# Nanobody mutations against a Klebsiella pneumoniae fimbrial chaperone

The target was a fimbrial biogenesis chaperone from Klebsiella pneumoniae.

Target sequence: MTCLFAPSLAQDRESLFWLNIKTIPSVKKNEVQANTLQLAIKKRLKFIYRPSAVKGLPEENADKLVWKKIGNQIQVTNPTPFYMNFSVITVGGKTFKPTLPEQTYVAPATERLFTIPAGAVGNTISWKIINDYGTSGKEFHSKY

Starting nanobody, numbered sequentially along the chain: EVQLVESGGGLVQAGGSLRLSCVASGIGAGLNRAAWYRQPPGNERDWVATIWGDATLYADSVKGRFTVSRDNAKNTLYLQMNSLEPEDTATYYCWDLTRDIWGQGTLVTVSS

Structure prediction before any mutation:
Amino acid sequence: MTCLFAPSLAQDRESLFWLNIKTIPSVKKNEVQANTLQLAIKKRLKFIYRPSAVKGLPEENADKLVWKKIGNQIQVTNPTPFYMNFSVITVGGKTFKPTLPEQTYVAPATERLFTIPAGAVGNTISWKIINDYGTSGKEFHSKY
Amino acid sequence: EVQLVESGGGLVQAGGSLRLSCVASGIGAGLNRAAWYRQPPGNERDWVATIWGDATLYADSVKGRFTVSRDNAKNTLYLQMNSLEPEDTATYYCWDLTRDIWGQGTLVTVSS
């Protein structure tokens, strides 16, 4: 299996890929039971490619996200070339709970809408970004 | 210390073109990370385009019609707007992303 033609990735922003990985755990124990059925574990892994021309780090620029209310929704705008991966978003004192994996990030140069959590009060928002090492850093604050 | 002044707005017929300028004063380093936003009448501001070092990024609604560029010698950010539509009517703002400074805005009105 060869990749003769790979599409050019954008060099002005990060790109996201999903890999579907099927793993079959090795048999660990079989005291009285020989030959257990192996279960395949399917995982969907997220990879982010950052071209060398994209200078800096997502967490250094997470303060550039712009939040505004649109009806009963809140819009986040990401004017940067980085994917912004959220570890937590808190709207008016209520934690936003994503229902889809795509609701856990905002892509470069785009926006995302989500419904304001029930019981949210006021116009405050805070968020934390997952860094390149998979840990979350400082908390950012804004109003909408 | 740093001030941003937009200019080039005005009244234009649909299908026309305008070039907006954003001049930064009081600065030595230029506009390395800057964006254009617009606020349509009665609405919240919307992102239009970003320049980030050598990268240019565009909202889907303006791709292919608008071009952001910069002249570091003049500390000026430009927005070339072609094929204007009535929906492009807004006050256009320049934002220095590094310094978190906004300009005062320039009004663009596109009539049908």

All structures and binding effects described here were computed, and none was measured in a laboratory.

## Trial 1: L57I

L57I in CDR2 was predicted to weaken binding sharply relative to the starting design, the first incumbent. Leucine had rested against target R13, T80, P81 and A109, and the variant could not be placed reliably. Isoleucine is equally hydrophobic but branches nearer the backbone, so shape probably mattered here.

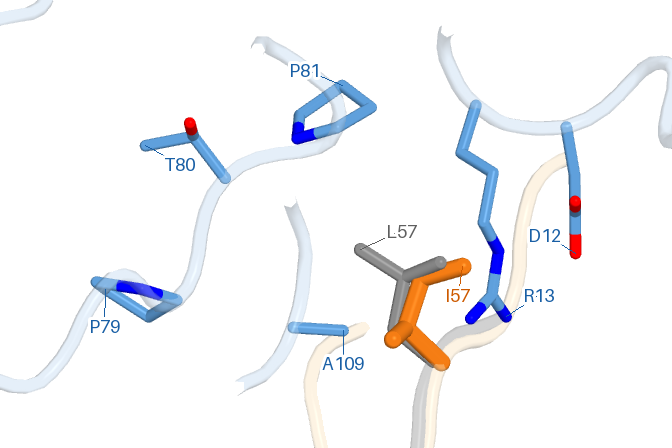
L57I overlaid on the incumbent's pose near target R13, T80, P81 and A109, with the old side chain gray, the new one orange and target residues blue. Each close-up shows one of several predicted models, with close polar atoms joined by dashes; a bond that most other predictions lack is treated as absent in the text.

## Trial 2: R33S

With R33S in CDR1, predicted affinity fell steeply. Arginine had hydrogen-bonded to N61 in a target helix. Serine has far less reach, but the modelled complex was too uncertain to show whether losing that bond was the cause.

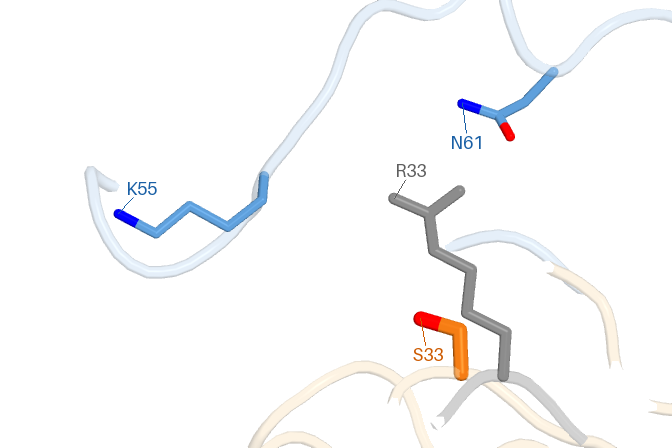
R33S beside target K55 and N61.

## Trial 3: W52P

W52P in CDR2 brought a large fall in predicted affinity. Tryptophan had spread across target N61, T80, P81 and F82, and no dependable pose emerged without it. Proline offers little of that surface and may also have distorted the backbone.

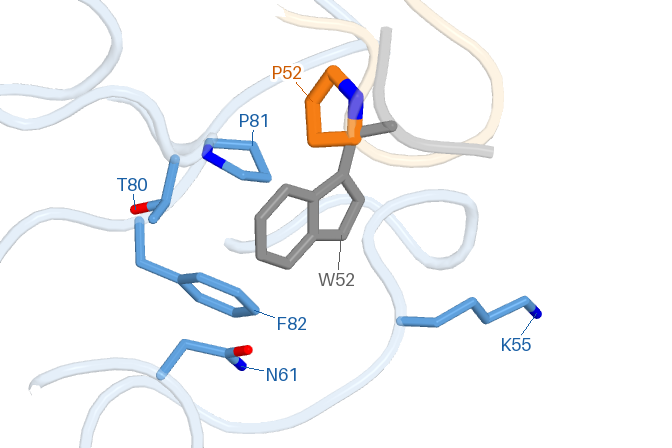
W52P overlaid on the incumbent's pose near target N61, T80, P81 and F82.

## Trial 4: Y58S

Y58S in CDR2 left predicted affinity about level, and the incumbent stayed. Both side chains only grazed target A109, suggesting that the ring contributed little. Binder T50 gained packing against target P79, without evident benefit.

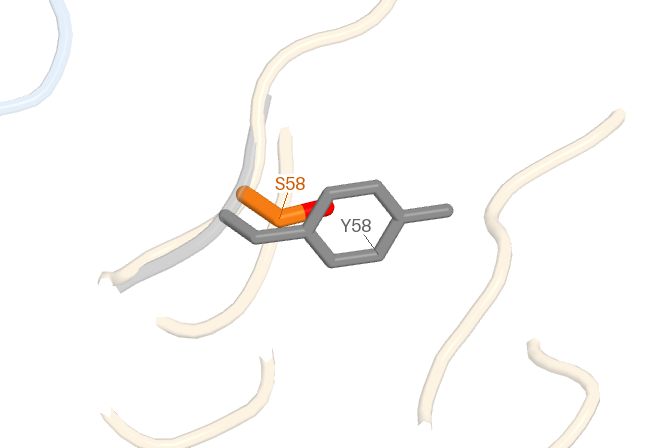
Y58S, with no target residue close enough to draw.

## Trial 5: W95Y

W95Y in CDR3 was predicted to weaken binding greatly. Tryptophan had lain against V66 in a target strand. Although tyrosine is also aromatic, the variant's placement was uncertain, leaving the cause unresolved.

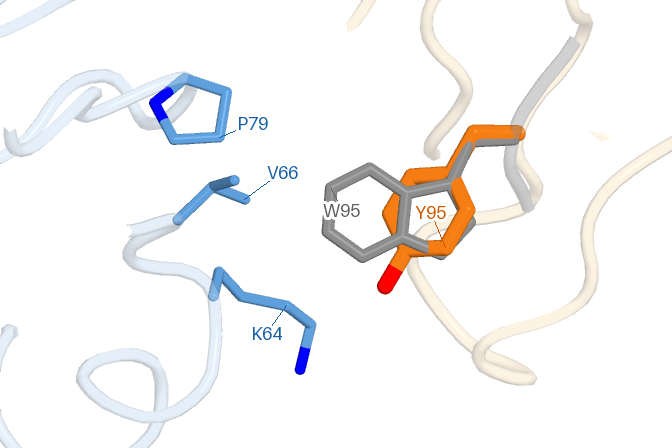
W95Y overlaid on the incumbent's pose near target K64, V66 and P79.

## Trial 6: T50V, W52H and A55K

Predicted affinity fell far with these CDR2 mutations, and no trustworthy pose remained. Valine lacked the hydroxyl with which binder T50 could bond to the backbone of target P79. Histidine shrank the ring at 52, and lysine put a long, charged chain where alanine had met target D12. Any of them could have been responsible.

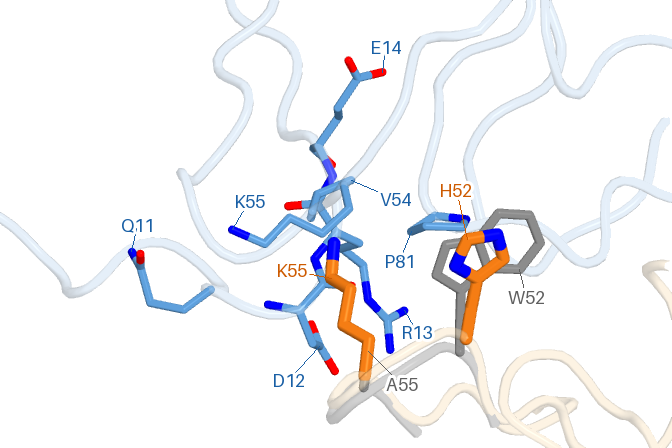
W52H and A55K overlaid on the incumbent's pose near target D12, V54, K55 and P81.

## Trial 7: G53S, A55L and L97Y

Together, G53S and A55L in CDR2 and L97Y in CDR3 were predicted to strengthen binding, and the variant became the incumbent. Serine brushed target K55, whereas glycine had made no lasting contact. Leucine at 55 kept target D12 and also reached A53 and V54, nonpolar partners that suit it. Tyrosine at 97 kept target K64 and added P79. Broader packing plausibly helped, though no single mutation could be credited.

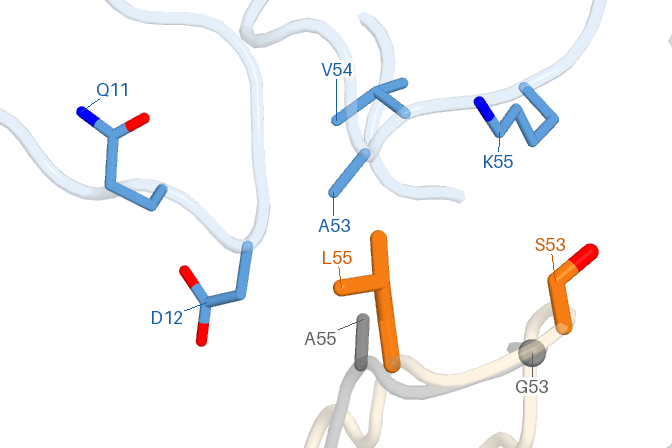
A55L and G53S beside target D12, A53, V54 and K55.

## Trial 8: T50S, W52F and L57A

This CDR2 combination made predicted affinity fall sharply. Each replacement was smaller, and phenylalanine lacked the ring NH available to binder W52, which in the incumbent hydrogen-bonded to the backbone of target K55. The variant had no reliable pose, perhaps because too little surface remained to cover target P79 to F82.

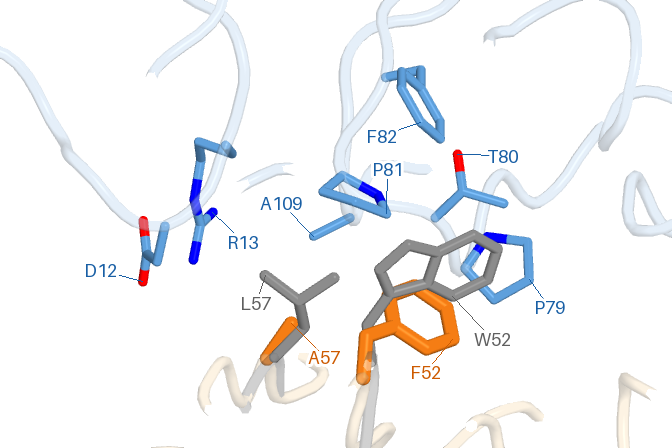
W52F and L57A overlaid on the incumbent's pose near target P79, T80, P81, F82 and A109.

## Trial 9: W52Y, L55T and Y97I

These mutations across CDR2 and CDR3 were predicted to weaken binding severely, and the complex could not be modelled with confidence. They changed the ring over target P81, shortened the side chain facing target A53 and V54, and removed the ring beside target K64. Their separate costs remained unknown.

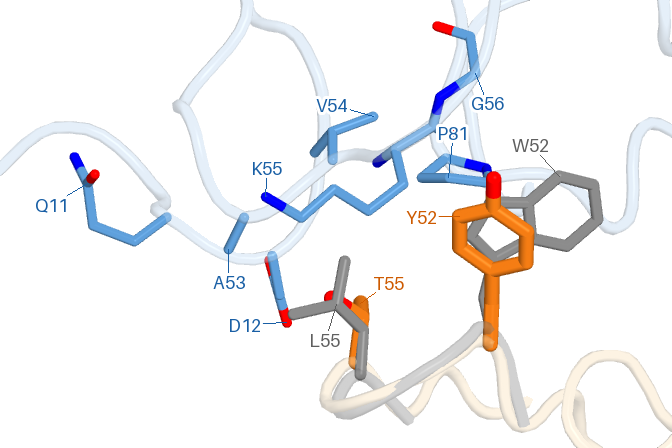
W52Y and L55T overlaid on the incumbent's pose near target A53, V54, K55 and P81.

## Trial 10: R33E

Predicted affinity rose with R33E, which was carried forward. Arginine had hydrogen-bonded to target N61 and the K55 backbone, while glutamate made no persistent contact. Elsewhere, binder framework residue Y37 settled against target V66, and binder W52 reached target K64.

A negative charge may have suited the nearby target lysines K55 and K64. Serine had also removed the positive charge and fared badly, albeit in the starting design, so losing arginine was probably not the whole explanation.

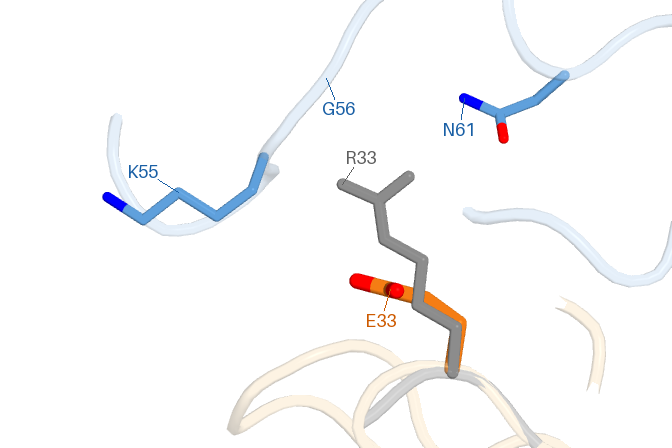
R33E beside target K55, G56 and N61.

## Trial 11: W95V

W95V was predicted to strengthen binding and joined the incumbent. By then tryptophan only skimmed target V66. Valine made no steady contact, and binder Y97 lost target P79, so the contacts did not explain the gain. Since tyrosine had done poorly here in the starting design, the position may prefer a small side chain, or its preference may depend on the other mutations.

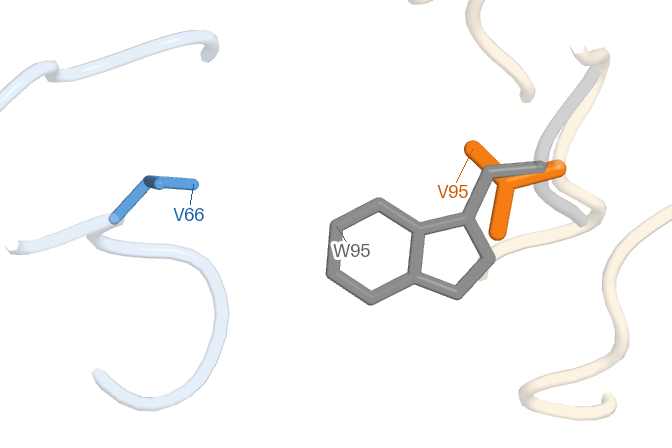
W95V beside target V66.

## Trial 12: T50N

With T50N, predicted affinity fell heavily. Asparagine preserved the hydrogen bond to the backbone of target P79, but binder Y37 lost target V66. Threonine's compact, branched shape may have mattered alongside its ability to bond.

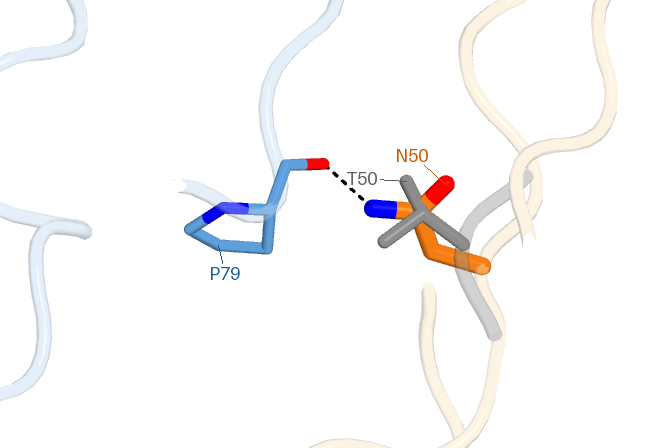
T50N beside target P79.

## Trial 13: L55P

L55P was predicted to weaken binding substantially. Proline retained target D12 but lost A53 and V54, the pose shifted, and binder Y37 parted from target V66. Leucine's nonpolar reach seemed useful, although proline's backbone constraint could also have contributed.

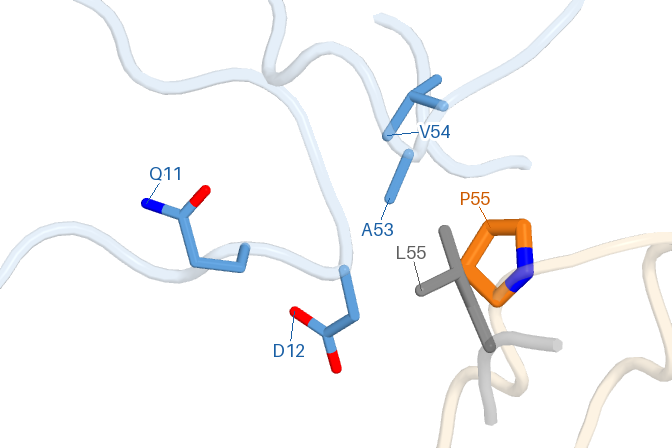
L55P beside target D12, A53 and V54.

## Trial 14: Y97T

Predicted affinity fell a long way with Y97T. Tyrosine had leaned on target K64, whereas threonine only skirted target D12 and R13 in a different pose. A large side chain against the lysine's hydrocarbon stem may have helped hold the nanobody's orientation.

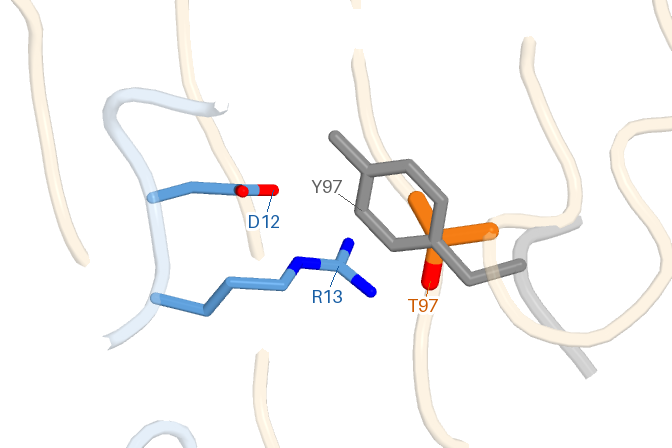
Y97T near target D12 and R13, with the old binder overlaid on the new pose.

## Trial 15: Y58I

Y58I made little difference to predicted affinity and was not kept. The faint contact with target A109 disappeared. As with serine earlier, this suggested a tolerant position at the interface's edge.

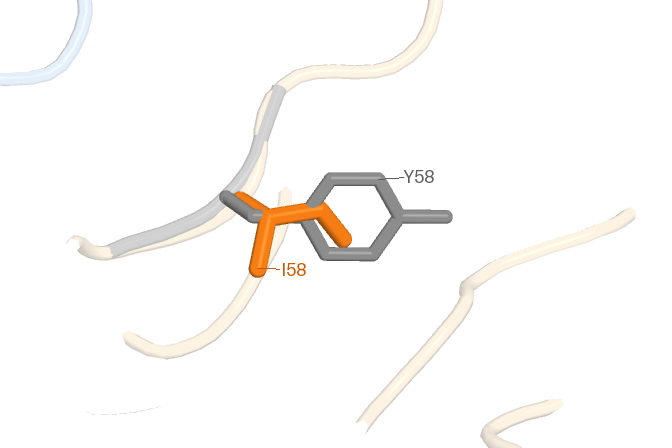
Y58I, with no target residue within drawing range.

## Trial 16: L55R

L55R caused a steep fall in predicted affinity. Leucine had contacted target D12, A53 and V54, and the variant found no convincing pose. Arginine could in principle pair with D12, but its long, charged chain probably suited the nonpolar partners poorly and may have been repelled by target R13.

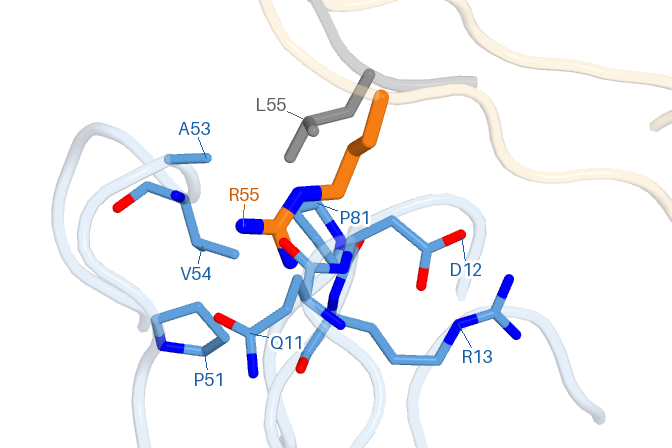
L55R overlaid on the incumbent's pose near target D12, R13, A53 and V54.

## Trial 17: T50L, W52I and L55K

This set was predicted to weaken binding drastically. The nanobody adopted a different pose in which none of the new side chains held a stable contact. The backbone bonds to target P79 and K55 were gone, as was the packing from binder positions 52 and 55, so no one loss could be blamed.

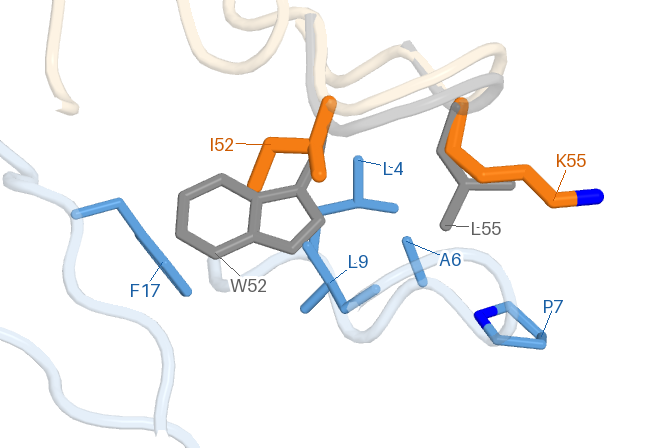
W52I and L55K with target L4, A6, P7, L9 and F17, the old binder overlaid on the new pose.

## The final design

The best design came from trial 11 and carried R33E, G53S, A55L, W95V and L97Y. Its predicted affinity was far above that of the start, and its interface was modelled with confidence.

Final sequence: EVQLVESGGGLVQAGGSLRLSCVASGIGAGLNEAAWYRQPPGNERDWVATIWSDLTLYADSVKGRFTVSRDNAKNTLYLQMNSLEPEDTATYYCVDYTRDIWGQGTLVTVSS

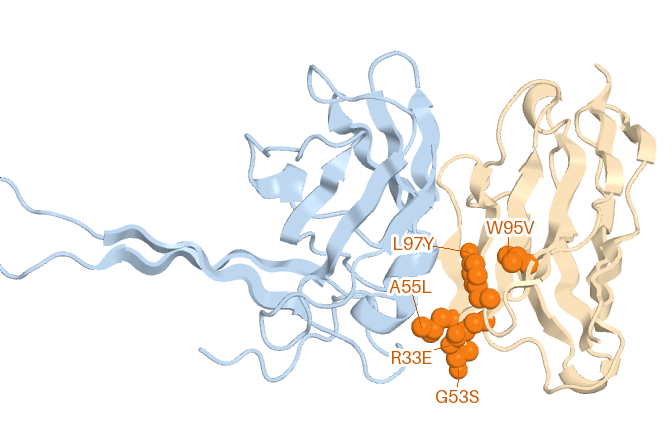
The whole final complex, with the target pale blue, the binder pale orange and side chains that differ from the start as orange spheres.

## What the target wanted

The predictions favored a CDR2 closely fitted to the target's P79 to F82 loop. Binder T50 supplied a compact hydrogen-bonding side chain, W52 a broad ring that also bonded to the target K55 backbone, and L57 a hydrophobic shape that isoleucine could not replace. They also favored leucine at 55 against target A53 and V54, and a large side chain such as tyrosine at 97 against target K64. Glutamate at 33 and valine at 95 were preferred without steady contacts, while position 58 was tolerant.

The framework contributed too, though it was never mutated. Binder Y37 met target V66, and W47 covered target T77, P79 and A109. Binder E44, R45 and D46 engaged target K68 through packing, a backbone hydrogen bond and a salt bridge, respectively.

The predictions argued against proline or positive charge at 55, a small polar residue at 97, and replacing T50, W52 or L57, although most substitutions at 50 and 52 were tried only in combination.